Mutating a nanobody against fibrinogen-like protein 1

The target is fibrinogen-like protein 1 from Drosophila bipectinata, possibly a single domain of it.

Target sequence: MQLPGSDPLKVVCLSDSELGSGWLMIYRKHYNSPKLNRTYEDFDSGFGDLGTDSIPYYFIGLNRLHILTSGMAHEVILTTFPLGRRRCEHFVIGDRREGFKVKSIANCTGDDIWLSPKQGSKFSTFDQDEDGVPGRNLVKEEGFGWWFDPDMSRISHESDHIGVFIRRTG

Starting nanobody, numbered sequentially rather than by an antibody scheme: DVQLQESGGGLVQAGGSLRLSCAASGSILKIPQRGWWRQAPGKEREFVARIRRDGTIELADSVKGRFTISIDSAENTLALQMNRLKPEDTAVYYCFAVYWLPYWGQGTQVTVSS

Predicted starting complex, target first:
């Protein structure tokens, strides 16, 4: 499937007996993987390797995510290993001029996950620090791009896996 | 969904050995990560061992040198060889597999008596 406004990028659609079908993977980081320590331009465009003989990693692209979540209403699931799971509604990501910020995320249920994106948080990479923490770069400390915010600087870094999936609600 | 079933648990004296097995409903070789966690009574589930699809093996410090994780591709099973068992190894041992989502077995009880 080719997503709007982009070069062809492979996608992963997920079905699960508890979660149902129609989930699109947007972010996948495995334990101790350096593969998501990428530039802002890489995160804008998207990247990944879904090969069967490697440890997969993936990001759909911030521009694509903006287009998808602004065009149609979406819900989002965040997963961490071993058991963390959080589901939220009204997930919308801004454009590049807004720092690809979380414009909306609401009605969250499930586990409190330290990585849960907060409304207003901008996307940070090692080469573009938007985490709101003066004198620190949380991406350089954590080794992956994310919607970091000041509260995350005060939390123990226990997550080894990150999975993020979205689905249209309408 | 991946169905997982553990076997091989039981009661053993300290210093003894047990071998746990985990059977999978799909190809265990294709799963990016699979391994074992354990949960002692009243405690949170803790990591024991994993083997990644690229062959990388990781063990918790508390079991390093005593436990070995392996895959039997012919039997499509994951194994955990546990040697020199201690009472503190007493727990329910869970097999796990992680594609895009984690899947867990029902667990098998290991009890190590002093």
């Amino acid at each position: 499937m080719q997503l709007p406004g982009s070069d062809p990028l492979k996608v992963v659609c997920l079905s699960d007996s508890e979660l149902g079908s129609g989930w699109l993977m947007i972010y996948r980081k495995h334990y101790n993987s350096p593969k998501l320590n990428r530039t802002y331009e890489d995160f804008d465009s998207g990247f990944g390797d879904l090969g069967t003989d490697s440890i997969p990693y993936y990001f759909i692209g911030l521009n694509r995510l903006h287009i998808l979540t602004s065009g149609m209403a979406h819900e989002v699931i965040l997963t961490t290993f071993p058991l963390g799971r959080r589901r939220c509604e009204h997930f919308v990501i801004g454009d590049r001029r807004e720092g690809f910020k979380v414009k909306s995320i609401a009605n969250c249920t499930g586990d409190d996950i330290w990585l849960s994106p907060k409304q207003g948080s901008k996307f940070s990479t090692f080469d573009q620090d938007e985490d709101g923490v003066p004198g620190r770069n949380l991406v350089k400390e954590e080794g992956f791009g994310w919607w970091f915010d000041p509260d995350m600087s005060r939390i123990s870094h226990e997550s080894d896996h990150i999975g993020v999936f979205i689905r249209r609600t309408g | 969904d991946v169905q997982l079933q553990e076997s091989g648990g039981g009661l053993v004296q300290a210093g003894g050995s047990l071998r746990l097995s985990c059977a999978a409903s799909g190809s265990i070789l294709k799963i990016p990560q699979r391994g074992w966690w354990r949960q002692a009574p009243g405690k949170e589930r803790e990591f024991v061992a994993r083997i990644r699809r690229d062959g990388t093996i990781e063990l918790a410090d508390s079991v390093k040198g005593r436990f070995t994780i392996s895959i039997d591709s012919a039997e499509n099973t994951l194994a955990l060889q546990m040697n020199r068992l201690k009472p503190e190894d007493t727990a329910v041992y869970y097999c796990f597999a992680v594609y895009w989502l984690p899947y867990w077995g029902q667990g098998t009880q290991v009890t190590v008596s002093s």

All structures and binding effects here were predicted by computer, not measured in a lab.

The first mutant changed phenylalanine 96 to methionine in the nanobody's CDR3, and it ranked worse than the starting design. Both side chains packed against the target's Phe81, so the contact survived. A flexible methionine probably made a poorer partner for that ring than another flat aromatic did.

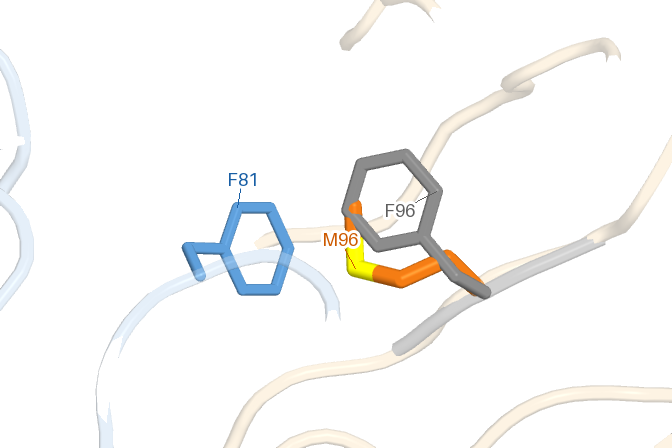
Phenylalanine 96 to methionine beside target Phe81, with the old side chain gray, the new one orange and the target blue. Here and below, any dashes link polar atoms that lie close in one sampled model; a bond that most other predictions lack is treated as absent in the text.

Changing arginine 53 to glutamine in CDR2 was strongly disfavored by the calculation. The arginine had hydrogen-bonded to the backbone of Gly51, Thr52 and Ser54 in a target loop, and packed on Thr52. The mutant could not be placed reliably, which suggested that a shorter, neutral side chain was no substitute for that anchor.

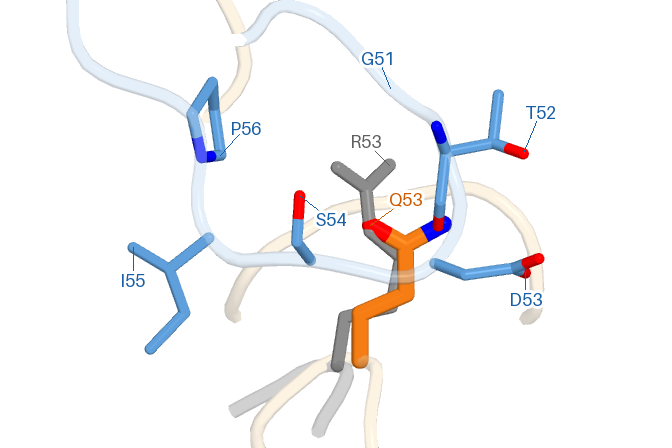
Arginine 53 to glutamine, with target residues Gly51 through Pro56.

Glutamate 58 to leucine, also in CDR2, ranked worse. The glutamate had only grazed the target's Asn32, and the leucine made no lasting contact. Elsewhere, the nanobody's Arg45 gained packing on target Leu83. These contacts did not explain the drop.

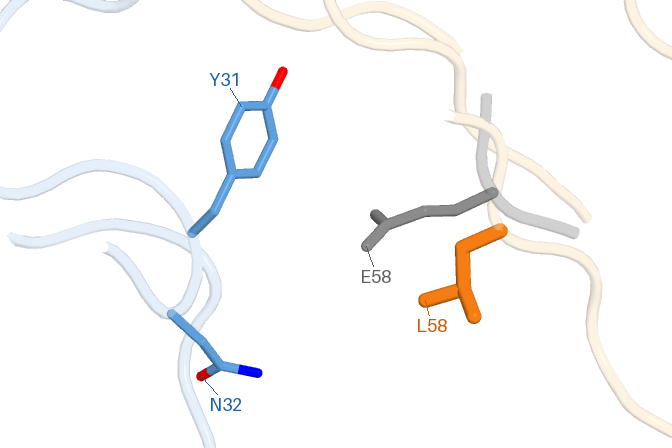
Glutamate 58 to leucine, with target Tyr31 and Asn32.

With leucine 101 to tyrosine in CDR3, the design ranked far worse. The leucine had nestled against the target's Leu14, Asp16, Leu19 and Phe165, a mostly hydrophobic patch, while the mutant had no dependable binding mode. A larger ring with a polar tip may have fitted that patch badly.

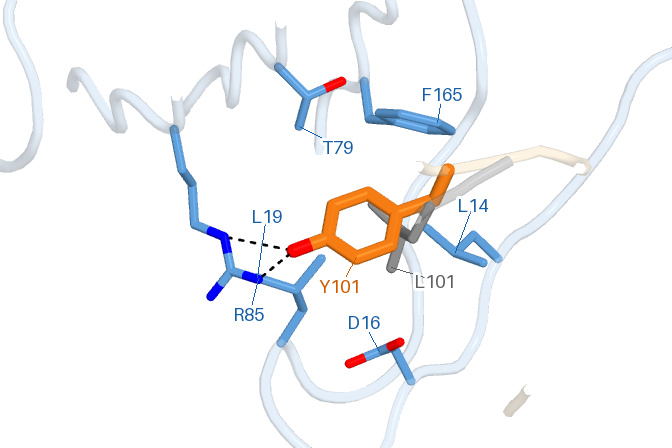
Leucine 101 to tyrosine, with target residues including Leu14, Asp16, Leu19 and Phe165.

The calculation disfavored arginine 53 to glycine. Without a side chain, the position lost its hold on the target loop, and the neighboring nanobody residue Arg52 lost its hydrogen bond to the backbone of target Tyr31. Arg53 may therefore have helped position the rest of CDR2.

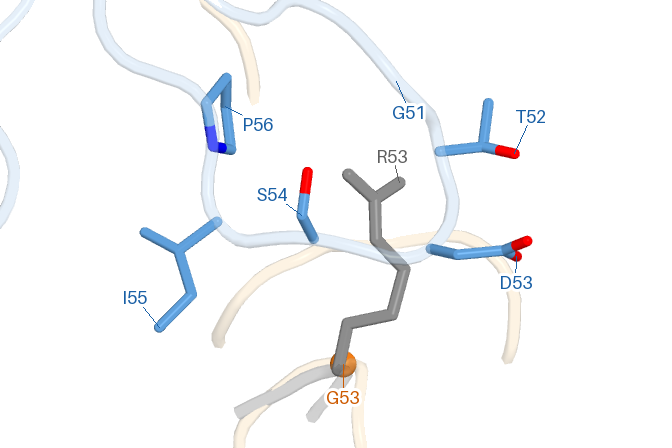
Arginine 53 to glycine, with target residues Gly51 through Pro56.

Arginine 53 to lysine also ranked worse. Lysine kept the positive charge and the backbone hydrogen bond to target Thr52, but lost the bonds to Gly51 and Ser54. Charge alone was apparently not enough: arginine's broad guanidinium group can reach several backbone carbonyls at once, which a compact amine does less readily.

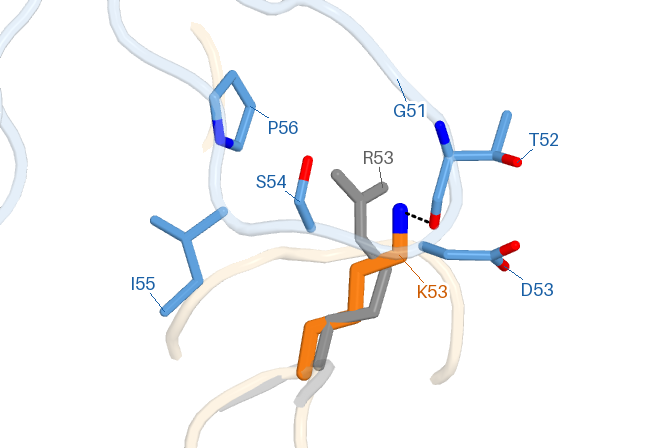
Arginine 53 to lysine, with target residues Gly51 through Pro56.

Replacing arginine 53 with histidine gave a worse-ranking design. No trustworthy arrangement emerged in place of arginine's hydrogen bonds to the target loop. Histidine can donate hydrogen bonds too, but probably lacked the reach.

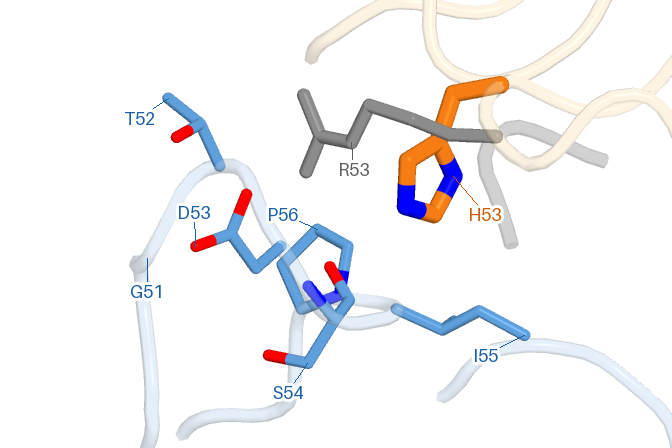
Arginine 53 to histidine, with target residues Gly51 through Pro56.

Glutamine 33 to serine in CDR1 ranked better, and this mutant became the running best. The glutamine had packed on and hydrogen-bonded to the target's His30, whereas the serine only brushed it. Lost contacts do not account for a gain, though a smaller residue may have relieved crowding.

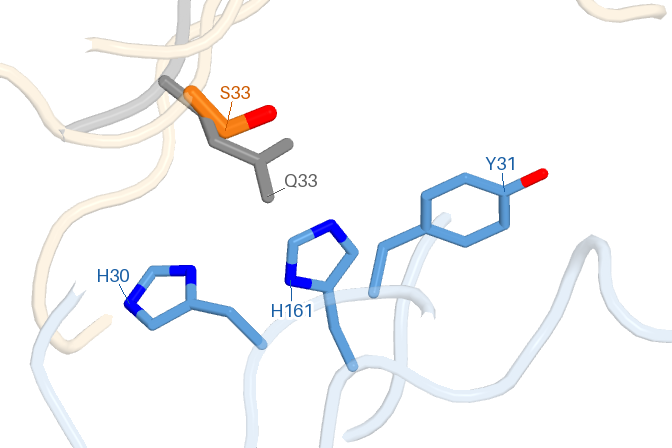
Glutamine 33 to serine, with target His30, Tyr31 and His161.

On the Ser33 background, phenylalanine 96 to leucine was disfavored. Leucine still packed on target Phe81, but the nanobody's Trp104 lost its contact with that ring and Pro32 lost its contact with target His30. As with methionine, hydrophobicity alone seemed unable to replace the aromatic shape.

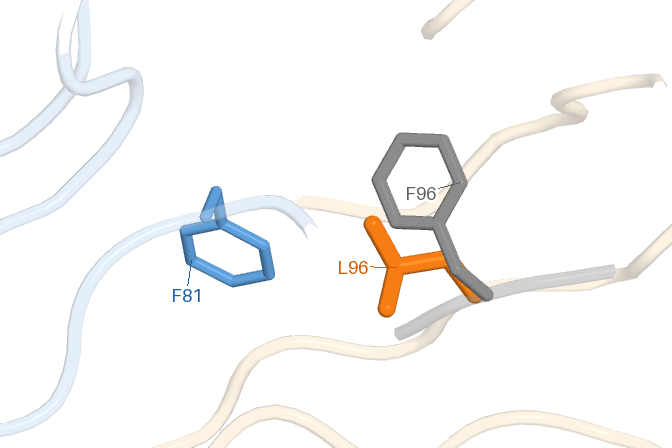
Phenylalanine 96 to leucine, with target Phe81.

Arginine 53 to histidine was tried again, now with Ser33 present, and ranked far worse than the running best. Once more, arginine's bonds to the target backbone gave way to an uncertain placement. The CDR1 mutation had apparently not made that anchor dispensable.

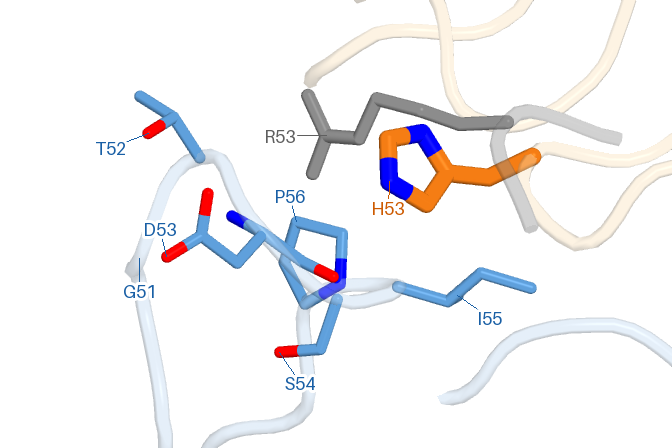
Arginine 53 to histidine on the Ser33 background, with target residues Gly51 through Pro56.

Leucine 29 to serine in CDR1 left the ranking about the same, so the leucine stayed. Neither residue touched the target consistently, which probably explained why swapping a hydrophobic side chain for a small polar one mattered so little.

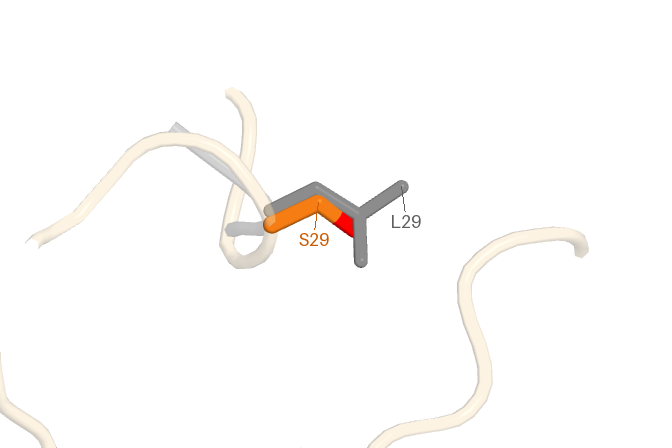
Leucine 29 to serine, with no target residue near enough to be drawn.

Proline 32 to leucine, further along CDR1, ranked far worse. The proline had been modelled against the target's His30 and Pro56, and the leucine touched only Pro56. In CDR3, Trp100 gained a backbone hydrogen bond to target Arg28, while Tyr103 lost its bond to target Asp16. Proline's rigid ring may have held CDR1 in a shape that let the neighboring loop seat properly.

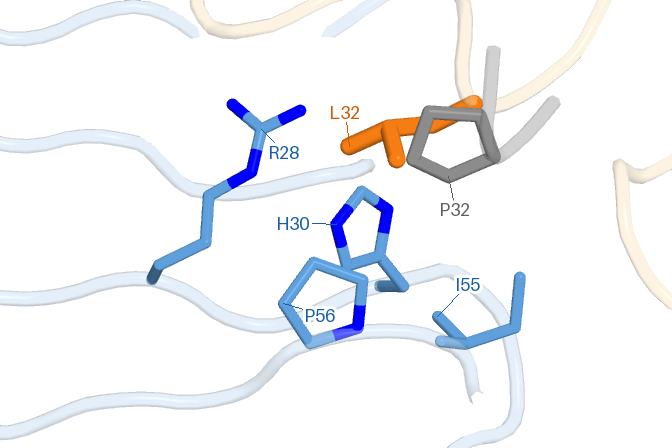
Proline 32 to leucine, with target Arg28, His30, Ile55 and Pro56.

Leucine 101 to tyrosine, repeated with Ser33 present, was heavily disfavored. This time the tyrosine could be placed: it kept the target's Leu14 and Leu19, added packing on Thr79 and Arg85, and hydrogen-bonded to Arg85. However, the contacts with Asp16 and Phe165 disappeared, and the nanobody's Trp100 came away from Leu14. The new hydrogen bond apparently could not make up for a poorer fit in the hydrophobic patch.

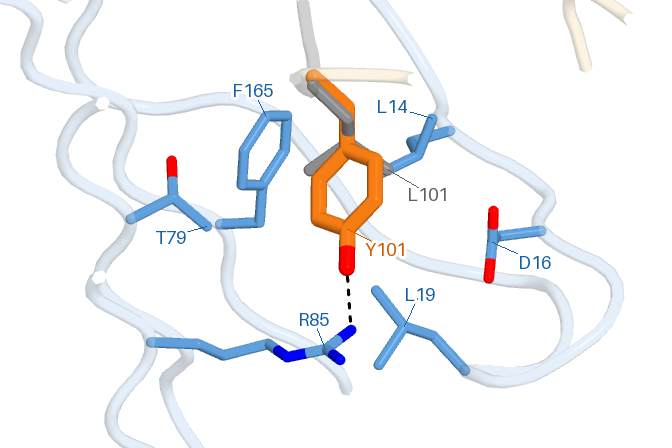
Leucine 101 to tyrosine on the Ser33 background, with target residues including Leu14, Leu19, Thr79, Arg85 and Phe165.

The calculation favored valine 98 to isoleucine in CDR3, which joined Ser33 in the running best. Valine had packed on target Phe81, and isoleucine kept that contact while also reaching His161. Its extra carbon probably filled spare room while preserving valine's branched shape.

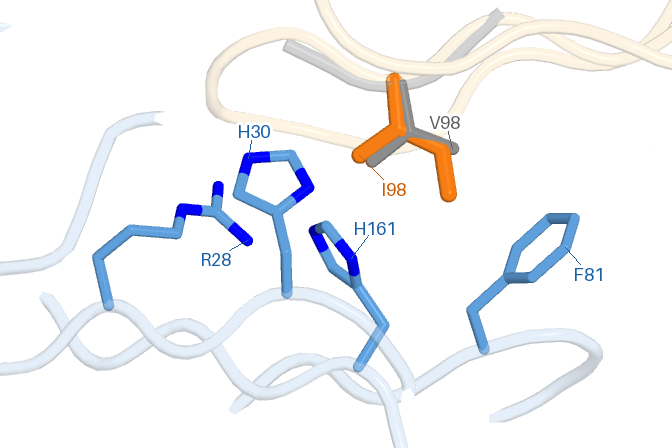
Valine 98 to isoleucine, with target Arg28, His30, Phe81 and His161.

Phenylalanine 96 to asparagine ranked worse than the Ser33 and Ile98 design. The small polar residue hardly reached target Phe81, and the nanobody's Pro102 lost its packing there too, although Trp104 picked up target Leu83. This again pointed to the aromatic ring as a support for the cluster around Phe81.

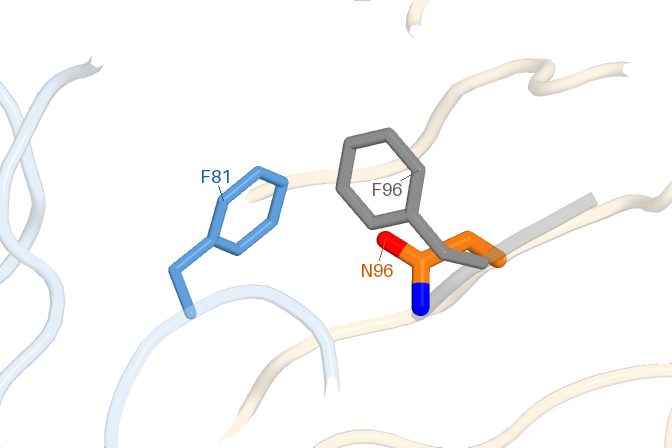
Phenylalanine 96 to asparagine, with target Phe81.

Tryptophan 100 to tyrosine in CDR3 ranked about level with the running best and was not kept. The tryptophan had spanned the target's Val12, Leu14, Met25, Arg28, Leu50, Pro56 and Phe165, while tyrosine retained only Val12, Met25 and Phe165. Those may have been the contacts that mattered most, but the smaller footprint did not by itself explain the tie.

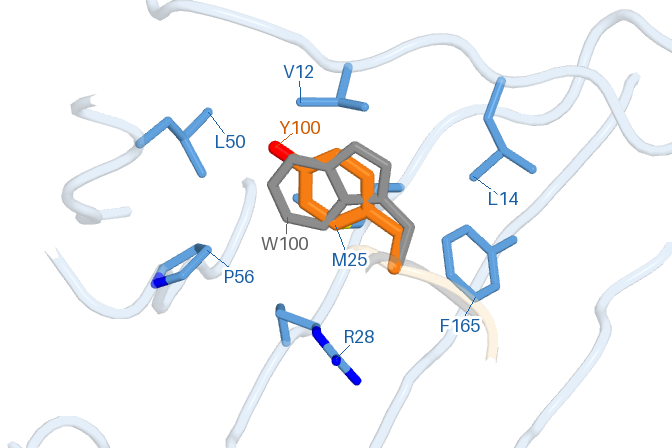
Tryptophan 100 to tyrosine, with target residues including Val12, Met25, Arg28 and Phe165.

The best design overall carried glutamine 33 to serine and valine 98 to isoleucine. It ranked far better than the start, and its predicted interface was moderately confident.

Final nanobody: DVQLQESGGGLVQAGGSLRLSCAASGSILKIPSRGWWRQAPGKEREFVARIRRDGTIELADSVKGRFTISIDSAENTLALQMNRLKPEDTAVYYCFAIYWLPYWGQGTQVTVSS

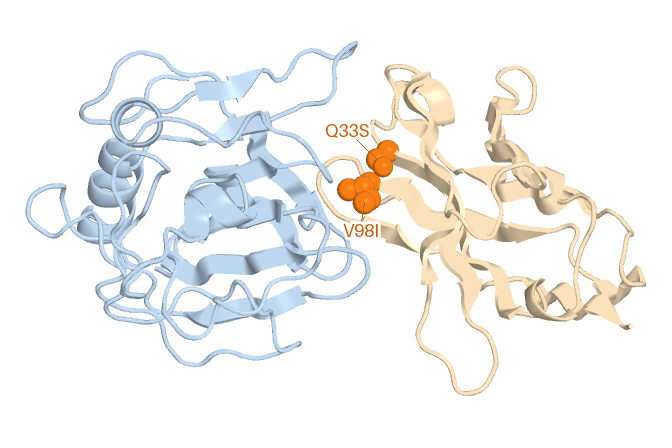
The whole final complex, with the target pale blue, the nanobody pale orange and the side chains that differ from the start as orange spheres.

For this target, the predictions favored a hydrophobic CDR3 supported by a polar anchor in CDR2. Around target Phe81, they preferred phenylalanine at nanobody position 96 and isoleucine at 98, with Trp37, Pro102 and Trp104 completing the cluster, although those were never varied. The patch around target Leu14, Leu19 and Phe165 suited leucine at 101, while either tryptophan or tyrosine served at 100. The backbone of the target's Gly51 to Ser54 loop called for arginine at 53. In CDR1, the calculation favored proline at 32 and a small serine at 33, and showed little preference between leucine and serine at 29.

The changes to avoid, by the same predictions, were replacing Arg53 even with lysine, giving up the ring at 96, enlarging Leu101 to tyrosine, and putting leucine in place of Pro32 or Glu58.